# Minibinder design against a DUF4878 domain-containing protein

The binder covers a surface of the DUF4878 domain-containing protein where strands, a helix and a loop meet. The strands supply aromatic rings, aliphatic side chains and arginines. The helix mixes hydrophobic residues with glutamates and asparagines, and the adjoining loop is mostly polar.

Target sequence: MKTLKSVALGVCLFLACTVAKANKISDDKSASPYFAINTYVDAVSRGKVADLESVIDKTAKFSMLRGKNLISFDKTEMVNFANENANTEQACTVTSSIVSTNTDVTVARVDMQYDGFVRSNYVTLTNTGSGWKITNVYSVFK

Starting binder, 68 residues: MRIRIKYLQDLSDEEKDSVEDRIIFSLPVPDPESVSGDILIDIDEINIKALRKILKKMNIKAVIEEVD

Predicted starting complex, target first:
């Protein structure tokens, strides 16, 4: 009879340790790519930028093709641009989908539909040692 | 709304391209037009403050005028 009670006690103690660990690290959110995707959407469409820096890898690039020229910005620049739009809710409808995913890499497509055009964002996330982070975004107006 | 950004300083073509690149990246403005050295864009009024911040952080002196 001690086995069932011991397992229940172990689960409770394990959950308490897990909760304490999660509170200290706050990294349970980074255990899946969806937090980073939703954080990106919140930042670019709703100006909710508080968590954006935390989901971007330090080596990330944010690019658009403008004519024949590829324009590209790094993490610091992207975070600065997002902060310039903080608290501004864009007049767009957002749709998100997973293009491809495995245990190491996820590609998501985030479309921002405006009146008369779309900004399509292809967000690459990588499962790093610090959890899922954005490592690349390619954007295009259609 | 349709606005014109008129530069109050001489800028190289590369500097003008940099301004336009930041606008298209940061704001929902897909097709900025160069007209007589100025930029003509269609922009939602809610994004005007962000546009002014971009120009200021780039140290670009310009006047923004609503057109037609």
């Amino acid at each position: 009879m001690k086995t069932l009670k011991s397992v229940a006690l172990g689960v409770c103690l394990f959950l308490a340790c897990t909760v304490a660990k999660a509170n200290k690290i706050s990294d349970d959110k980074s255990a899946s790519p969806y937090f980073a995707i939703n954080t990106y959407v919140d930042a670019v469409s709703r100006g909710k930028v508080a968590d954006l820096e935390s989901v971007i890898d330090k080596t990330a690039k944010f690019s658009m093709l403008r004519g024949k020229n590829l324009i590209s910005f790094d993490k610091t620049e992207m975070v600065n641009f997002a902060n310039e739009n903080a608290n501004t809710e864009q007049a767009c409808t957002v749709t998100s989908s997973i293009v491809s995913t495995n245990t190491d890499v996820t590609v998501a497509r985030v479309d921002m539909q405006y009146d008369g055009f779309v900004r399509s964002n292809y967000v690459t996330l990588t499962n790093t040692g610090s959890g899922w982070k954005i490592t690349n975004v390619y954007s295009v107006f259609k | 709304m349709r606005i014109r950004i008129k530069y109050l300083q001489d800028l190289s073509d590369e500097e003008k391209d940099s301004v336009e690149d930041r606008i298209i990246f940061s704001l929902p403005v897909p097709d900025p037009e160069s007209v007589s050295g100025d930029i003509l864009i269609d922009i939602d009024e809610i994004n005007i403050k962000a546009l002014r911040k971009i120009l200021k952080k780039m140290n670009i002196k310009a006047v923004i005028e609503e057109v037609d």

All structures and effects described here come from computation, and none has been measured in an experiment.

At the start, the binder's first helix lies against the target's strands and helix. The following loop reaches target Y114, F117 and F141, and the second helix runs past target E84, T88 and Q90. Each candidate is made from the best design so far, and its replacements are kept only if predicted binding improves.

## The aromatic surface

Predicted binding after P28S remains comparable to that of the starting design. In the binder's loop, P28 rests against target Q90, Y114 and F117. Serine stays against Y114 and forms hydrogen bonds to Y114 and R119, while binder K53 loses its packing with target E84. The polar gains may offset the lost packing, and proline stays.

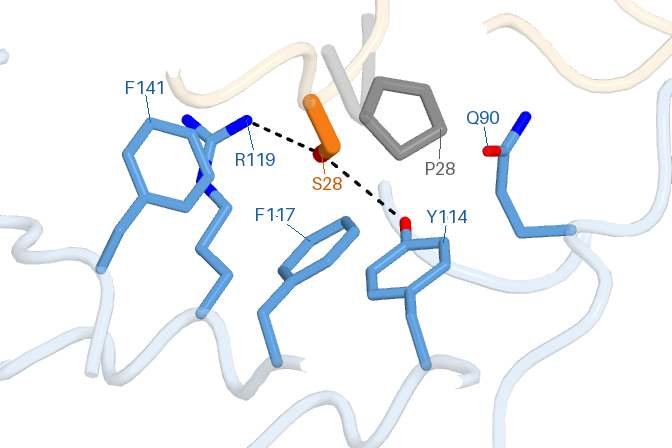
P28S is shown with the old side chain in gray, the new one in orange, and target Q90, Y114, F117, R119 and F141 in blue. In every panel, a dashed line is a polar contact in that particular model; the discussion ignores those that don't recur across predictions.

Next to the best design so far, the F25D candidate is predicted to bind far worse. F25, on the binder's first helix, sits among target F62, F73, M78 and F81, and its backbone hydrogen bonds to target R119. With aspartate, the binder cannot be placed reliably on the target. The likely problem is that a short, charged side chain neither fills this hydrophobic site nor tolerates burial there.

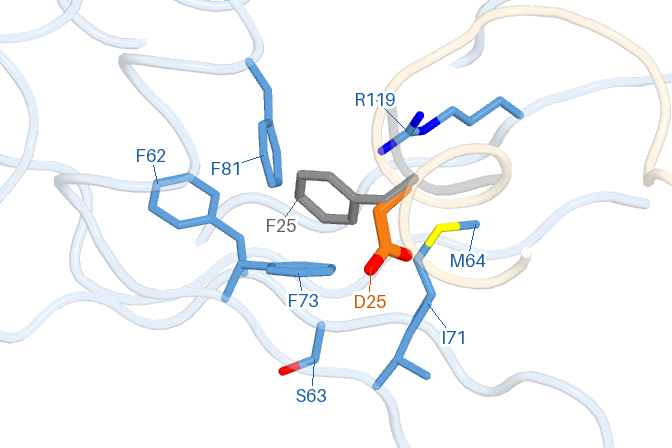
F25D is laid onto the earlier design's pose, with target F62, S63, M64, I71, F73, F81 and R119.

Applied to the best design so far, P30I strongly disfavors modelled binding. Isoleucine meets target F117 and F141 just as the binder's loop proline does. Elsewhere, binder R22 loses contact with target F73, binder I24 with target F141, and binder K53 with target E84. Proline restricts the backbone, so it may hold the loop in a shape that seats the rest of the binder.

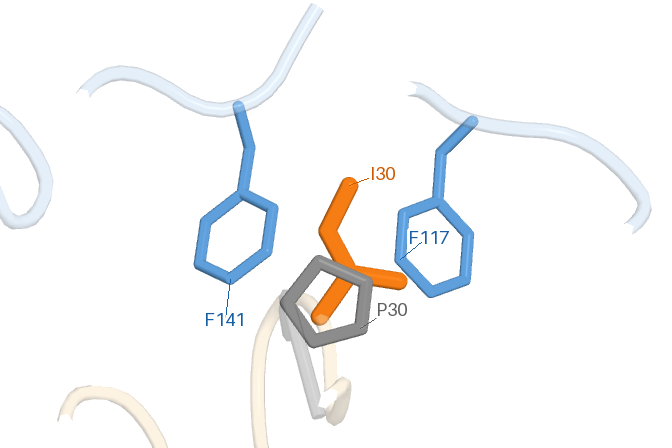
P30I is shown beside target F117 and F141.

Consider I24A+F25R, which is expected to worsen binding greatly. On the binder's first helix, I24 lies against target M64, R66 and F141, next to the hydrophobic site of binder F25. The candidate has no dependable bound arrangement. Putting a charge at position 25 is a plausible cause, as with aspartate, but its effect cannot be separated from that of the alanine.

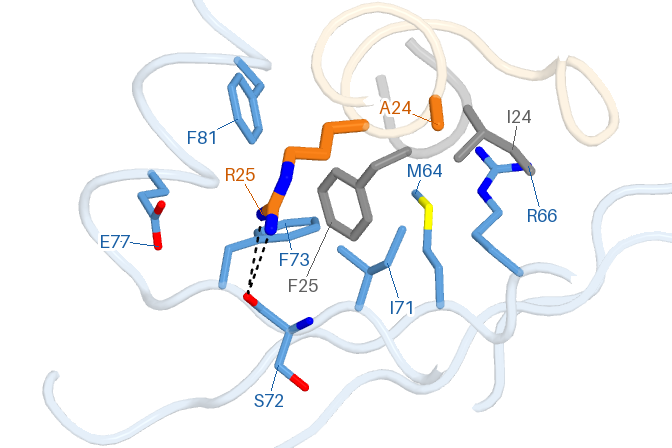
I24A+F25R is shown with target M64, R66, I71, S72, F73, E77 and F81.

The R22Q+P28Y candidate is predicted to bind less strongly. R22, on the binder's first helix, lies along target F73 and F81, and glutamine keeps only F81. Tyrosine at binder position 28 retains target Q90 and Y114, reaches M112 and R119, and hydrogen bonds to the backbone of target V44, but leaves F117. Binder I24 gains a backbone hydrogen bond to target R119, and binder S26 meets target F81. The lost aromatic contacts may outweigh these gains, though neither replacement can be blamed alone.

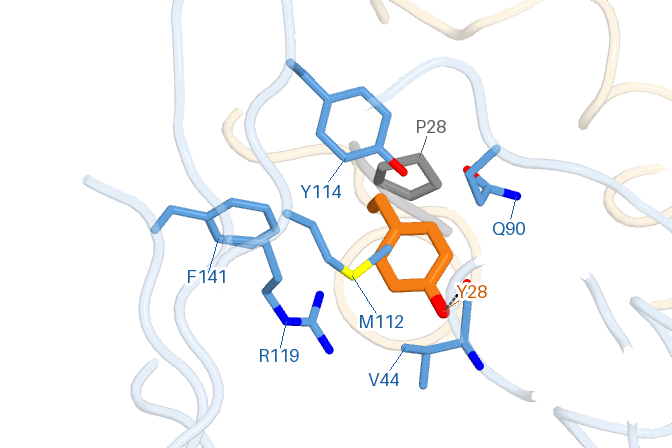
P28Y is shown with the old binder laid onto the new pose, among target V44, Q90, M112, Y114, R119 and F141.

For the P30V candidate, the prediction is much weaker binding. Valine preserves the loop's contacts with target F117 and F141, but binder I46 and K53 lose their packing against target T88 and E84, respectively. As with isoleucine, a hydrophobic side chain appears to be no substitute for proline's ring.

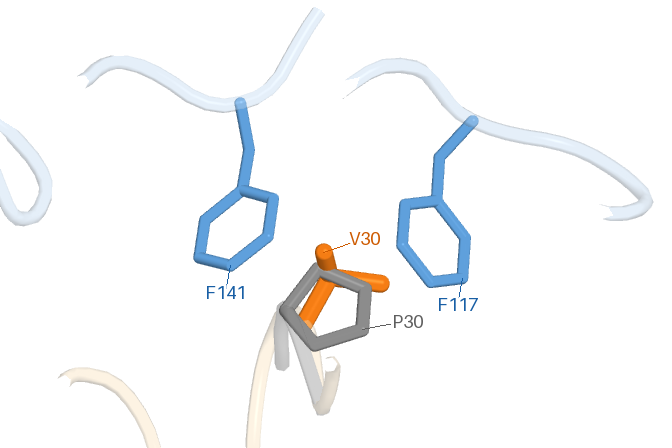
P30V is shown beside target F117 and F141.

Computed binding after P30Y deteriorates sharply. An aromatic side chain might seem suited to target F117 and F141, but no trustworthy placement of the binder emerges, so its contacts cannot be read. The result fits the idea that this loop position needs proline's compact, constrained shape.

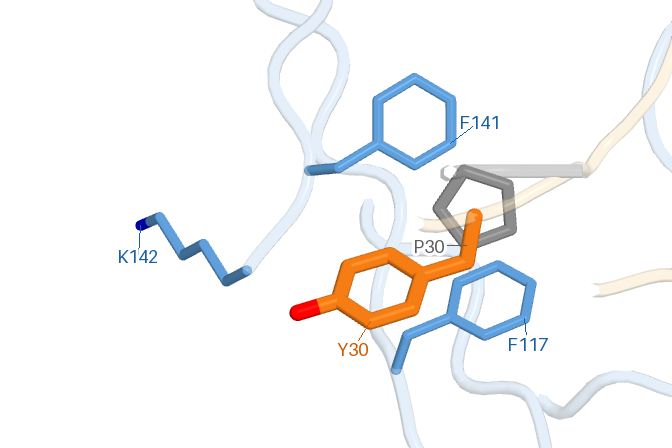
P30Y is shown with target F117, F141 and K142.

## The first helix and its neighboring loops

Next to the best design so far, still the starting sequence, the S26N candidate is predicted to bind about equally well. Binder S26 only grazes target F81 and N85, whereas asparagine settles against F81. Binder I54 also reaches that ring, and binder K53 hydrogen bonds to the backbone of target E84. In exchange, binder R22 and F25 lose target F81, and F25 also loses target M78. This looks like an even trade, and serine stays.

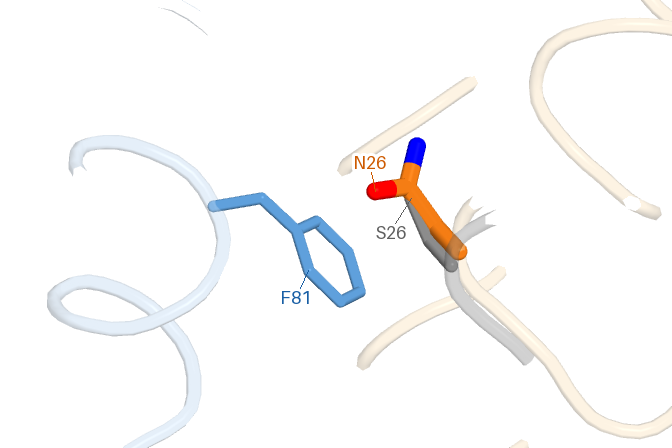
S26N is shown beside target F81.

Applied to the best design so far, I24S+D44Q favors predicted binding. Serine at binder position 24 only skims target M64, R66 and F141, where isoleucine makes firm contact. Binder D44, in a loop, is at the fringe of target A91, and glutamine there has no persistent partner. Binder E20 also loses packing with target R66, binder P28 loses target Q90, and binder K57 loses its salt bridge to target E84. These contacts do not explain the gain, and neither replacement is tested alone. Both are carried forward.

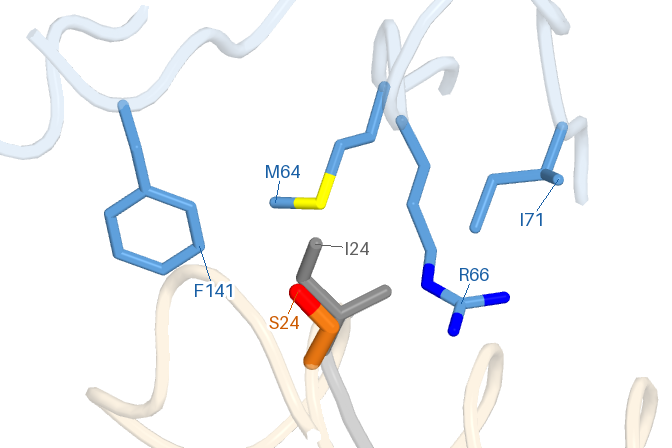
I24S is shown with target M64, R66, I71 and F141.

Consider D21E, which greatly worsens modelled binding. D21, on the binder's first helix, forms a salt bridge with target R66 and leans on target I71. Glutamate keeps the I71 contact but loses the bridge. Since the charge is unchanged, the extra methylene probably puts the carboxylate out of position.

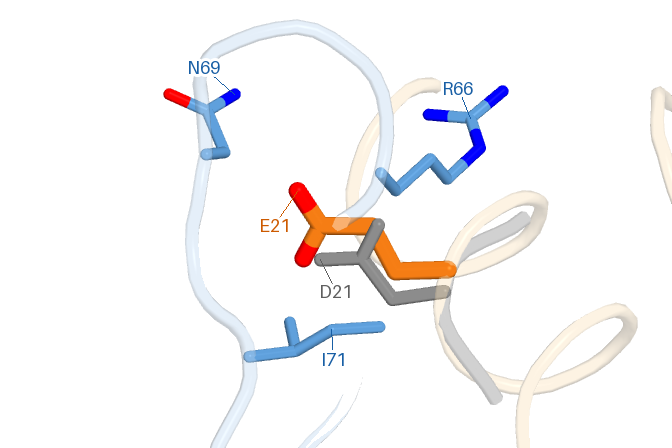
D21E is shown with target R66, N69 and I71.

The D17M+P28L candidate is expected to bind far less strongly. Position 17, on the binder's first helix, stays marginal to target R66 with either side chain. In the binder's loop, leucine trades proline's contacts with target Y114 and F117 for Q90, M112 and R119. Binder Q44 gains packing and a hydrogen bond at target A91. Leaving the aromatic rings may be costly, as may removing a negative charge near R66, and this candidate cannot distinguish the two.

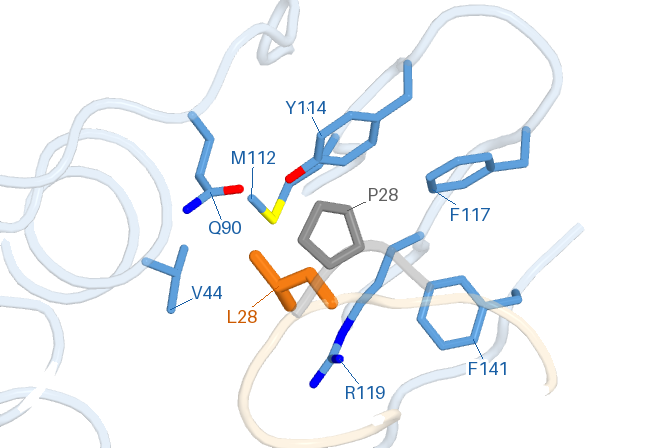
P28L is shown with target V44, Q90, M112, Y114, F117, R119 and F141.

For the D21Y candidate, the prediction is weaker binding. Tyrosine lies against target R66, N69 and I71 and hydrogen bonds to N69, but cannot make aspartate's salt bridge. Its new contacts may partly compensate, which would explain why the penalty is smaller than with glutamate.

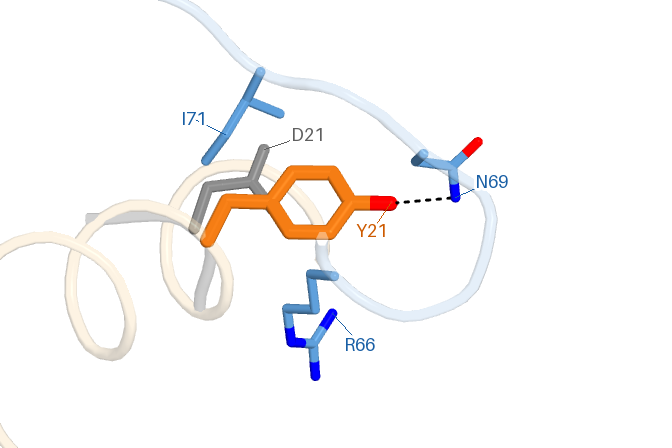
D21Y is shown with target R66, N69 and I71.

## The second helix and the rim of the interface

Predicted binding after I54L improves. On the binder's second helix, both isoleucine and leucine make only glancing contact with target E84, and the differences appear elsewhere. Binder R22 switches its salt bridge from target E84 to E77, binder S26 comes against target F81, and binder A50 against target N85. Leucine's different branching may adjust how the binder's helices sit together on the target. I54L is carried forward along with I24S+D44Q.

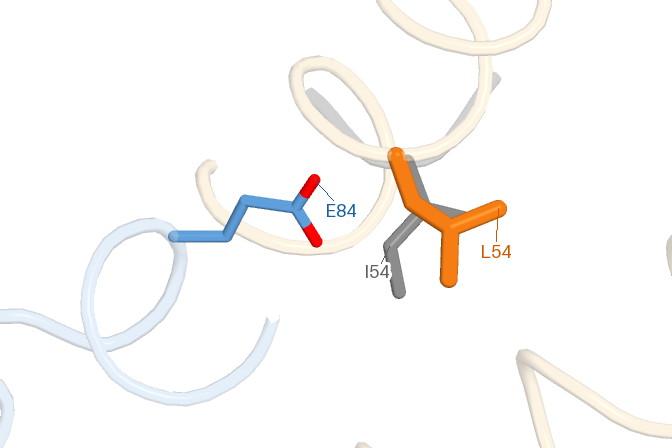
I54L is shown beside target E84.

Next to the best design so far, the D17K candidate is predicted to bind worse. Neither side chain does more than brush target R66, but the replacement reverses a charge near that arginine. Binder E20 loses its salt bridge to R66, binder R22 returns from target E77 to E84, and binder F25 loses target M64. A positive charge here may disturb the acidic patch that the binder presents to R66.

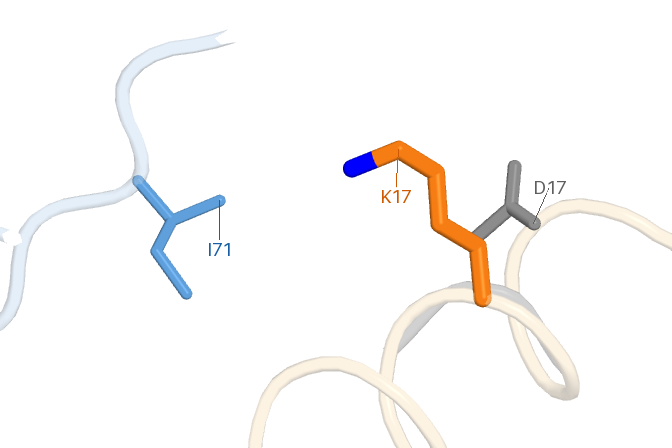
D17K is shown beside target I71.

Applied to the best design so far, P28S disfavors computed binding. Serine again hydrogen bonds to target Y114 and R119 and gives up F117. Binder D17 gains a backbone hydrogen bond to target R66 and binder Q44 engages target A91, while binder A50 loses target N85. The same replacement is neutral in the starting design, so its effect appears to depend on the rest of the binder. Here it may undo part of the fit that accompanies I54L.

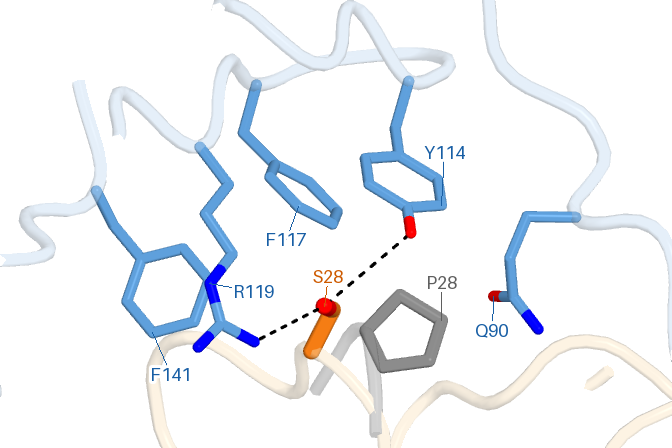
P28S is shown with target Q90, Y114, F117, R119 and F141.

Consider N47S, which is expected to worsen binding. N47, on the binder's second helix, hydrogen bonds to Q90 in the target's loop, and the shorter serine hardly reaches it. Binder Q44 gains a hydrogen bond to the backbone of target A91 and contact with target Y114, apparently too little to make up the loss.

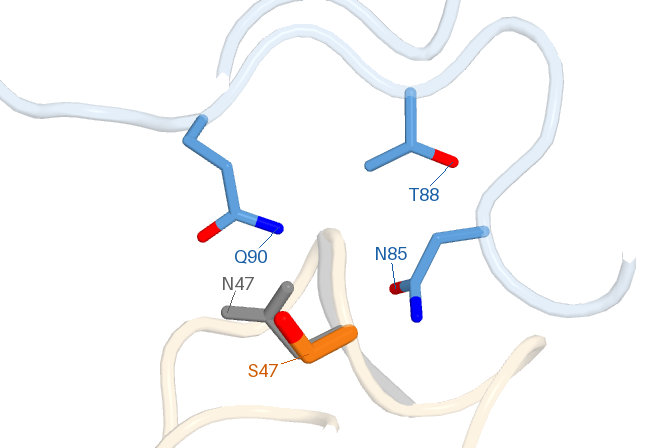
N47S is shown with target N85, T88 and Q90.

The D17E+N47L candidate is predicted to bind far less strongly. Glutamate at binder position 17 keeps the charge and remains peripheral to target R66. Leucine at position 47 touches target Q90, but its side chain cannot hydrogen bond. Binder P28 shifts from target F117 to F141, binder A50 and K57 lose packing with target N85 and N80, respectively, and binder Q44 engages target A91. The missing bond to Q90 is a plausible contributor, as with serine, although D17E may share responsibility.

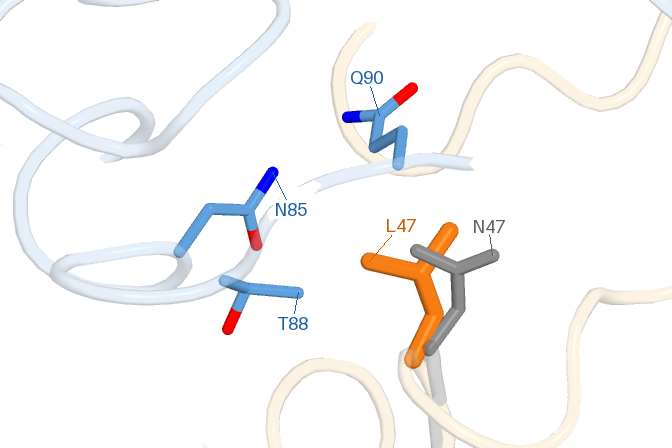
N47L is shown with target N85, T88 and Q90.

## The whole interface

The best design overall carries I24S+D44Q+I54L. It is predicted to bind better than the starting design, and its interface is modelled with confidence.

Final binder sequence: MRIRIKYLQDLSDEEKDSVEDRISFSLPVPDPESVSGDILIDIQEINIKALRKLLKKMNIKAVIEEVD

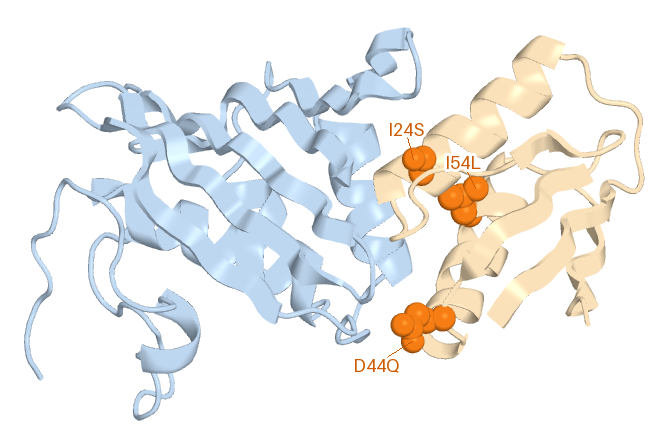
The final complex is shown with the target in pale blue, the binder in pale orange, and the side chains from I24S+D44Q+I54L as orange spheres.

The predictions favor a hydrophobic center bordered by well-placed polar groups. At the center, binder F25 fills the site formed by target F62, M64, F73, M78 and F81. Beside it, binder E20 and D21 pair with target R66, and position 21 favors aspartate even over glutamate. Binder R22 lies along target F73 and F81 and pairs with E77. In the binder's loop, proline is strongly preferred at position 30, against target F117 and F141, and no candidate altering P28 improves on it. On the second helix, the amide of binder N47 suits target Q90.

The predicted gains come from I24S+D44Q as a pair and from I54L, whose new side chains have little direct contact with the target. Added contacts alone are a poor guide, since several candidates gain them and still fare worse. The predictions argue against a charge at binder position 25, other hydrophobic side chains in place of P30, lysine at position 17, and any replacement that gives up the salt bridge from D21 to target R66 or the hydrogen bond from N47 to target Q90.